Design review of a minibinder against a Pseudomonadaceae DUF4398 domain-containing protein

The binder covers a helical stretch of its target, a DUF4398 domain-containing protein from Pseudomonadaceae. The surface runs from methionines and glutamates, past a cluster of arginine and lysine, to mostly small or polar side chains. The 78-residue binder meets it with helices 2 and 3 and the loop between them. All structures and binding effects described here are computed predictions, not measurements.

Target sequence: MSMNTFKSPLTRFQLPKFAAVALGGVLIAGCAGNPPTEQFALTESAVRSAVSAEATEYSAVEMRAAQEKWKQAEMEMQEKNYEQARMLAEQAEMDARVAERKARAAKTQRAVEDAKKGIQELREEGMRGTQ

Starting binder sequence: SEETRRRRGEAVRRATQRLQRIARENPGATPSQLADLLGDAFDQFIEENADIINAEAINAVLSVIPRLINERMAAARQ

A model of the two together, with the target as the first chain:
């Protein structure tokens, strides 16, 4: 199993130039899977929707998690690691959809709080005016 | 207010149960389709309870969504 062919000298020979030659042959076997274009479209759409909902402001932690996974998915896609790219993109889509929902809910909560505060200020002003 | 806290707790429990029911009743939904269904139910929880929600209630109900979706994603790999 651990053949002596993997000894240190051969490990040092794992320089990119030798890997590049082997990868050239692997490119011919590029039938190693289909790029996850449908999942990437879903994730891109979810990330855009989260940005439109202002998740960067109202759901910053969740939005950052989504964007970091999305960036990782794009890197794996460029390296043709399609299964890993698909998995990361799926996770990024879910994180972005959670971020979008949280952002809308936080904006709703904020708007209700602001309205309540404004009504209370009007009541206090009206009470002072009746003295 | 004690009444507001009571109403909020009831709303959170009902919303959580509804999310769980939606996942059970839609076993054929993909993770993306389930996310849509759960998200719509979450939006309804927010709309119906806007006068009593706070950050804690939002996070409590919202936290159920990733759990249910992750379960669906794990099942899809089987």
């Amino acid at each position: 199993m651990s053949m002596n062919t993997f000894k240190s000298p051969l490990t040092r020979f794992q320089l990119p130039k030798f890997a590049a030659v082997a990868l050239g042959g692997v490119l011919i076997a590029g039938c190693a899977g289909n790029p996850p274009t449908e999942q990437f479209a879903l994730t891109e759409s979810a990330v855009r929707s989260a940005v439109s909902a202002e998740a960067t402001e109202y759901s910053a932690v969740e939005m950052r998690a989504a964007q970091e996974k999305w960036k990782q998915a794009e890197m794996e896609m460029q390296e043709k690691n399609y299964e890993q790219a698909r998995m990361l993109a799926e996770q990024a889509e879910m994180d972005a959809r959670v971020a979008e929902r949280k952002a809308r809910a936080a904006k709703t909560q904020r708007a209700v709080e602001d309205a309540k505060k404004g009504i209370q200020e009007l009541r206090e002003e009206g009470m002072r005016g009746t003295q | 207010s004690e009444e507001t806290r009571r109403r909020r707790g009831e709303a959170v429990r009902r919303a959580t149960q509804r999310l769980q029911r939606i996942a059970r009743e839609n076993p054929g939904a993909t993770p993306s389709q389930l996310a849509d269904l759960l998200g719509d139910a979450f939006d309804q929880f927010i709309e119906e309870n806007a006068d009593i929600i706070n950050a804690e209630a939002i996070n409590a109900v919202l936290s159920v969504i990733p759990r249910l979706i992750n379960e669906r994603m794990a099942a899809a790999r089987q």

Each variant mutates the binder and is compared with the parent, the best design up to that point.

M73->D replaces a helix 3 methionine that rests against the target's E90. The mutation is predicted to be damaging. Aspartate makes no steady contact, and binder D43 stops packing against target R101. A shorter, negative side chain probably suits the neighbouring glutamate poorly.

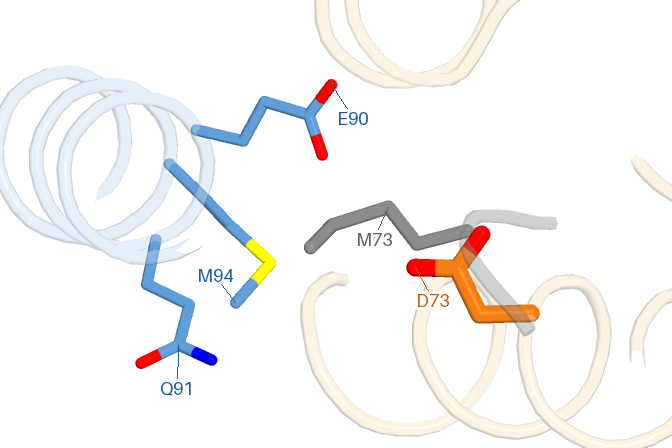
M73->D beside target E90, Q91 and M94, with the old side chain gray, the new one orange and target residues blue. These views use one predicted model apiece and draw its polar contacts as dashes; the text goes by what most predictions agree on, which may be fewer bonds.

Further along helix 3, R77->A removes an arginine that lies against target M87 and forms a salt bridge with E90. The predicted effect is damaging. Alanine keeps neither contact, and although binder S32 gains a hydrogen bond to target R97 and binder M73 reaches Q91, these apparently do not compensate. Arginine's length and charge may both matter.

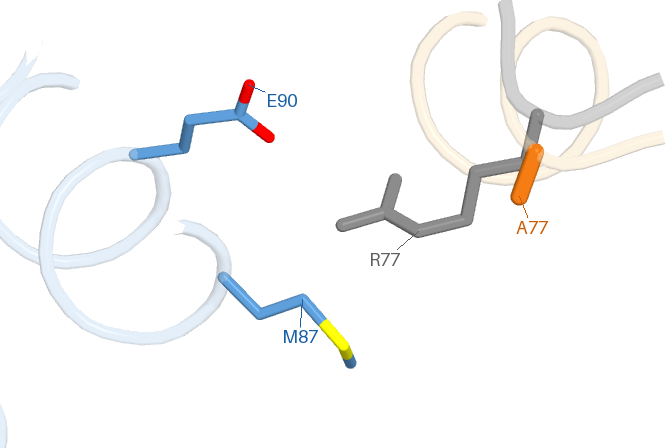
R77->A with target M87 and E90.

On helix 2, D43->N alters an aspartate that sits against target R101 and forms salt bridges with R101 and R104. This is predicted to be severely damaging, and the binder can no longer be placed reliably. Asparagine is nearly the same size but neutral, which points to the negative charge as the important feature.

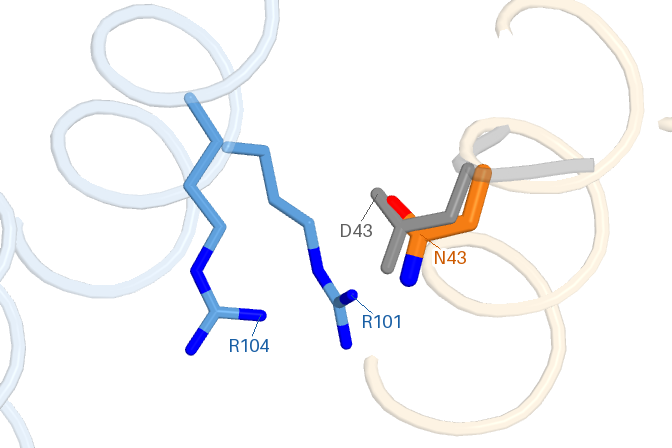
D43->N with target R101 and R104.

G39->Q adds a side chain where helix 2 only grazes target R101. The prediction is strongly damaging, with no trustworthy bound arrangement. Glycine probably lets the helix approach the target's arginines more closely than glutamine allows.

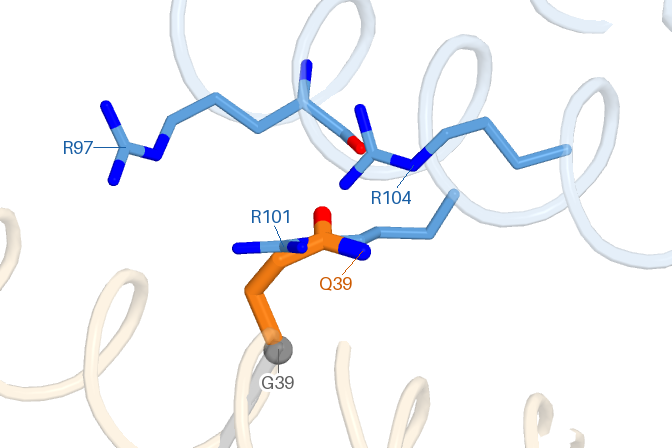
G39->Q laid onto the parent's pose, with target R97, R101 and R104.

F42->W enlarges a helix 2 ring that lies against target R101 and A105. It is predicted to be tolerated, with no real gain, so the parent stays. Tryptophan keeps the same partners. Binder M73 gains contact with target Q91 and M94, while binder S32 loses its hydrogen bond to target E93, and binder D40 and D43 lose their salt bridge and packing, respectively, with R101. These shifts may cancel.

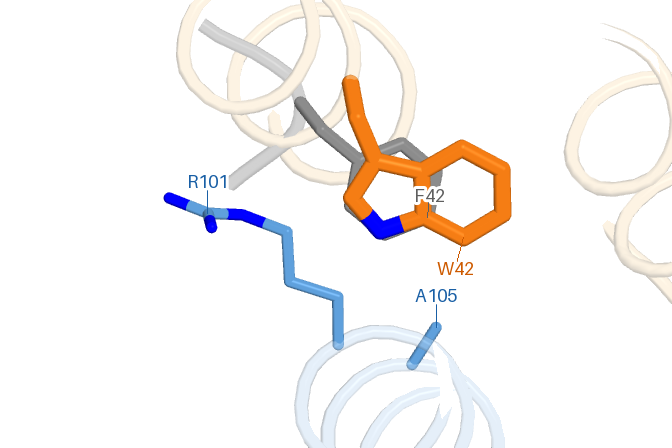
F42->W with target R101 and A105.

M73->Q puts a neutral, polar residue in place of the methionine against target E90. The variant is predicted to be damaging. Glutamine only brushes E90, and binder D43 again loses its packing against target R101. Since glutamine has similar length and no charge, methionine's nonpolar character appears to count.

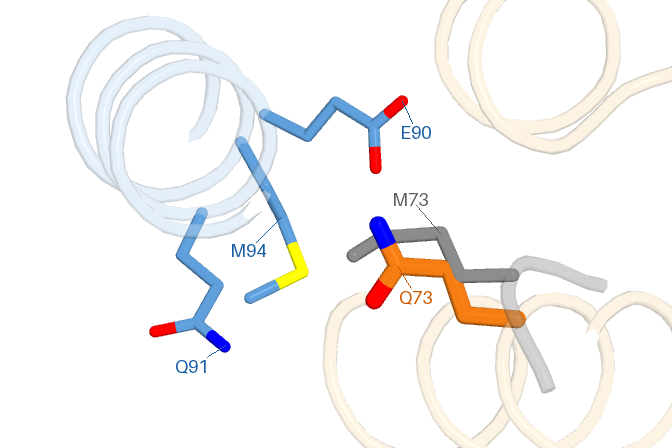
M73->Q with target E90, Q91 and M94.

D40->W exchanges a helix 2 aspartate, salt-bridged to target R101, for a large aromatic residue. The exchange is predicted to be advantageous, and this variant becomes the parent. Tryptophan makes only glancing contact with R101, so the contacts do not explain the gain. Unlike the charge of binder D43, this one appears dispensable.

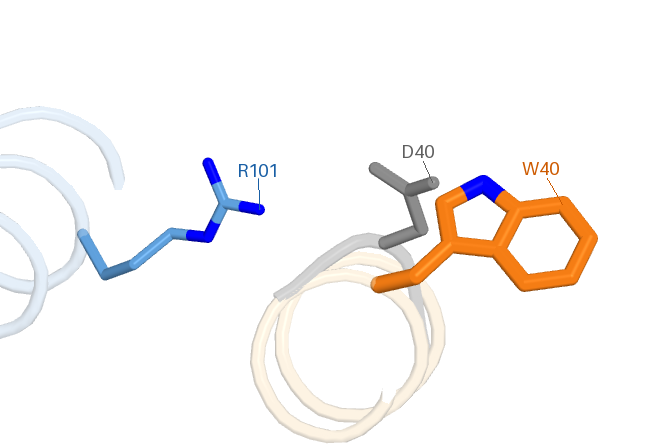
D40->W with target R101.

L62->E introduces a charge on helix 3, where leucine nestles against target V98 and K102. The predicted result is severely damaging, leaving the binder's placement uncertain. Glutamate could in principle pair with lysine, but here it probably forfeits nonpolar contact with the valine and the lysine's hydrocarbon stem.

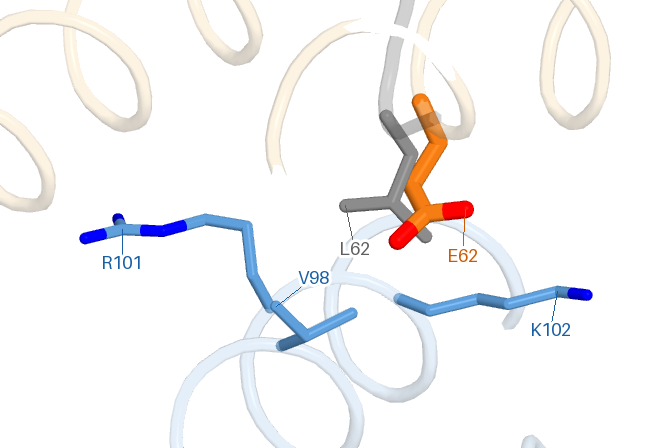
L62->E with target V98, R101 and K102.

P66->R replaces a proline within helix 3 that contacts target M94. This is predicted to be advantageous and is carried forward alongside W40. The arginine lightly touches target E62 and V98. Attraction to the glutamate may help, as may removing a proline from a helix, but this variant cannot separate the two.

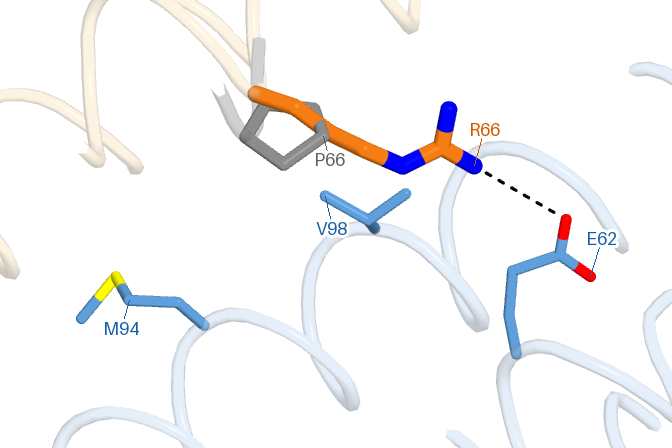
P66->R with target E62, M94 and V98.

M73->G strips away a side chain that, in the current parent, lies against target E90, Q91 and M94. The mutation is predicted to be highly damaging. The binder adopts a different pose, in which glycine has no lasting contact. As with aspartate and glutamine, lost nonpolar packing is a likely cause, and glycine may also weaken the helix.

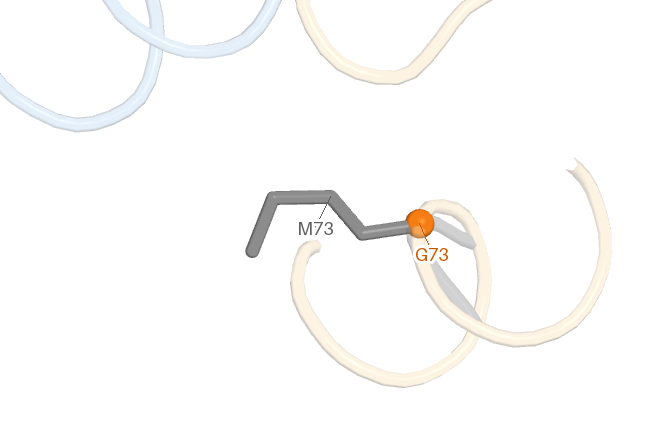
M73->G, with the old binder laid onto the new pose and no target residue close enough to draw.

L62->A shortens the leucine, which in this parent leans on target K102. A damaging effect is predicted. The binder docks differently, with alanine just reaching target A115. Keeping the position nonpolar seems insufficient without leucine's bulk.

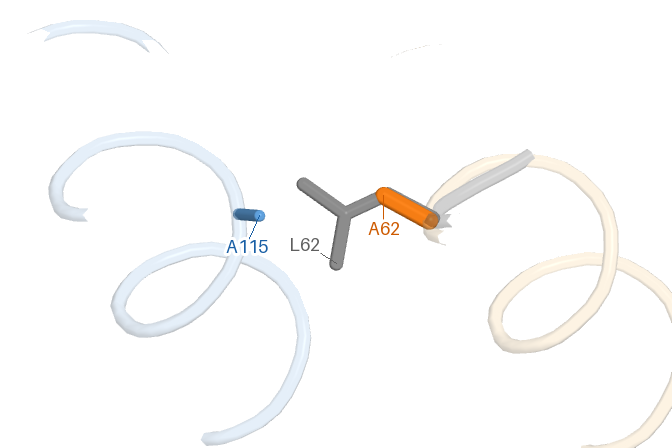
L62->A near target A115, with the old binder laid onto the new pose.

D36->E lengthens a helix 2 side chain that forms a salt bridge with target R97. Although the charge is unchanged, the mutation is predicted to be strongly damaging. The pose changes, and glutamate ends up loosely beside target R123. The original bridge may depend on aspartate's shorter reach.

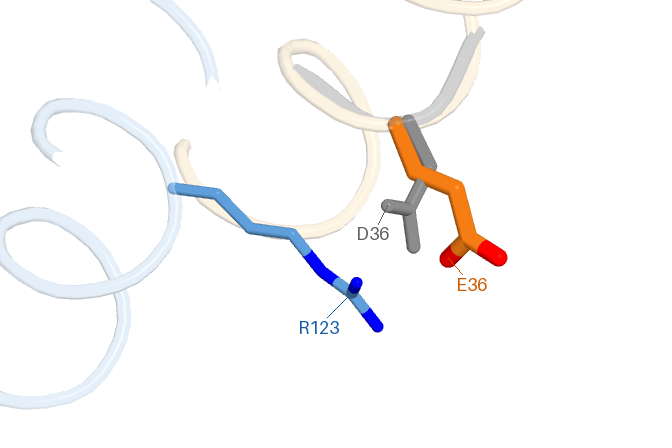
D36->E near target R123, with the old binder laid onto the new pose.

I58->M swaps a branched helix 3 residue, seated against target A105, for an unbranched one. It is predicted to be severely damaging, and no dependable complex emerges. Both residues are hydrophobic, so isoleucine's compact shape is probably what suits this spot.

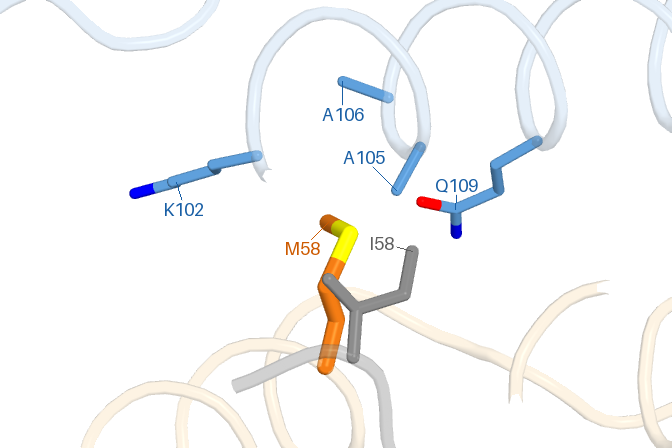
I58->M with target K102, A105, A106 and Q109.

A35->M extends a helix 2 alanine that touches target R97. The prediction is advantageous, and M35 joins W40 and R66 in the parent. Methionine contacts both M94 and R97 of the target, and binder S32 gains side-chain and backbone hydrogen bonds to R97, although binder D43 loses its packing against R101. The flexible side chain plausibly fills nonpolar space that alanine leaves open.

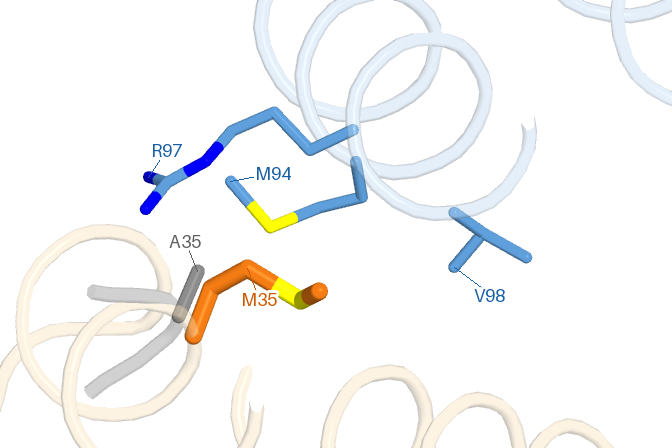
A35->M with target M94, R97 and V98.

In the loop, A50->L enlarges a residue that skims target T108 and V112. The mutation is predicted to be tolerated but neutral, and is not kept. Leucine settles against V112 while binder I46 loses contact with target T108, so one contact may simply replace another.

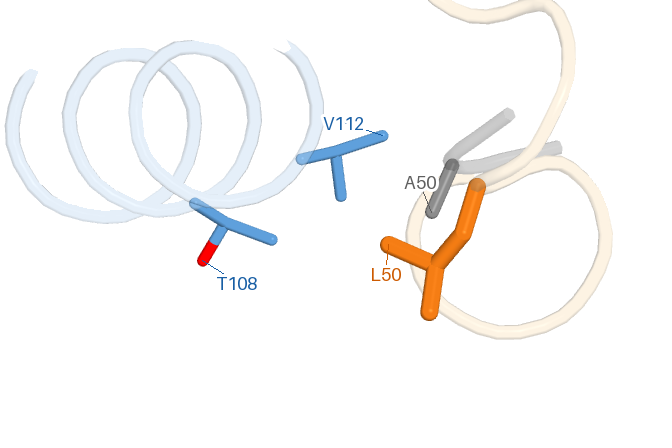
A50->L with target T108 and V112.

L62->R places a long, positive side chain where leucine now contacts target V98 and K102. This is predicted to be very damaging, with no well-defined binding position. Repulsion from K102 may contribute, but because glutamate and alanine also fare worse than leucine, losing its nonpolar fit is the simpler explanation.

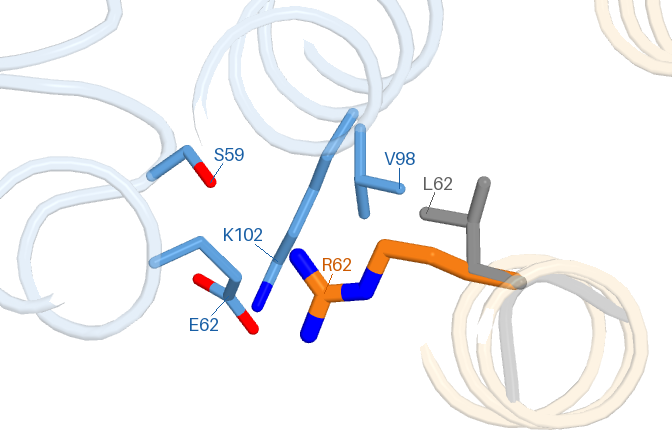
L62->R laid onto the parent's pose, with target S59, E62, V98 and K102.

S32->R replaces a helix 2 serine that hydrogen-bonds to target E93 and R97. The predicted effect is tolerated and essentially level, so serine stays. Arginine forms a salt bridge with E93 and a hydrogen bond with the target's Q39, but it sits close to the like charge of R97, and binder P31 loses contact with target E90. Gains and costs probably balance.

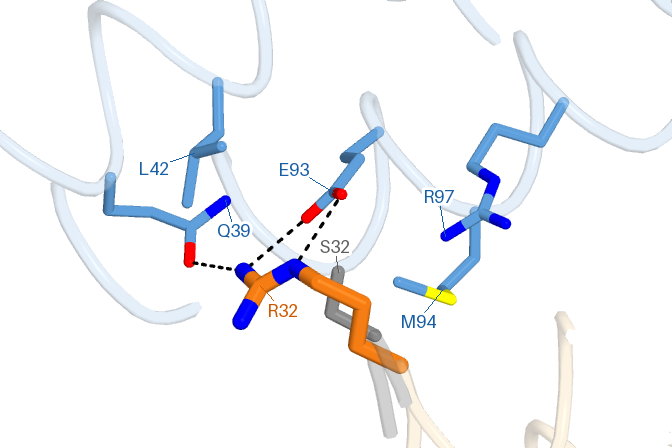
S32->R with target Q39, E93 and R97.

The best design carries A35->M/D40->W/P66->R and is predicted to be strongly advantageous relative to the start. Its interface is modelled with confidence, and in it binder R66 forms a salt bridge with target E62.

Final binder sequence: SEETRRRRGEAVRRATQRLQRIARENPGATPSQLMDLLGWAFDQFIEENADIINAEAINAVLSVIRRLINERMAAARQ

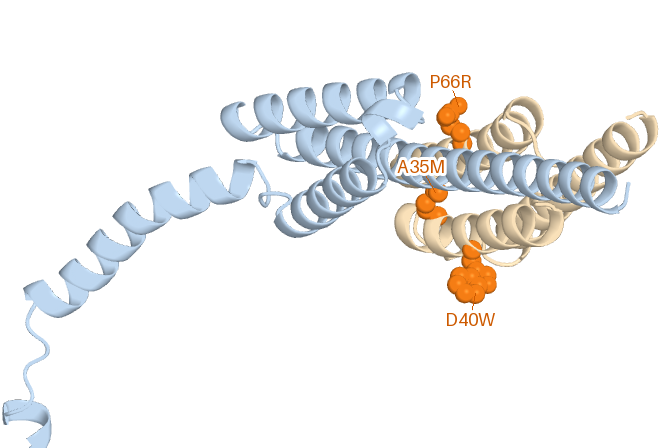
The whole final complex, with the target pale blue, the binder pale orange and side chains that differ from the start as orange spheres.

Against this target, the predictions favor closely fitted nonpolar side chains along helix 3: binder I58 against target A105, L62 against V98 and K102, and M73 against E90, Q91 and M94. Every replacement tried at these positions is predicted to be damaging, so added charge, trimming and even similar-looking swaps are best avoided. Arginine is favored over proline at binder position 66, near target E62, and over alanine at 77, beside target M87.

On helix 2, the predictions favor aspartates at 36 and 43 to meet target R97 and R101, with glycine at 39 between them. Lengthening D36, neutralizing D43 or putting glutamine at 39 is strongly disfavored. Methionine suits position 35, where it reaches target M94, and tryptophan is preferred to aspartate at 40 for reasons that remain unclear. Binder positions 32, 42 and 50 accept the larger residues tried, without predicted benefit.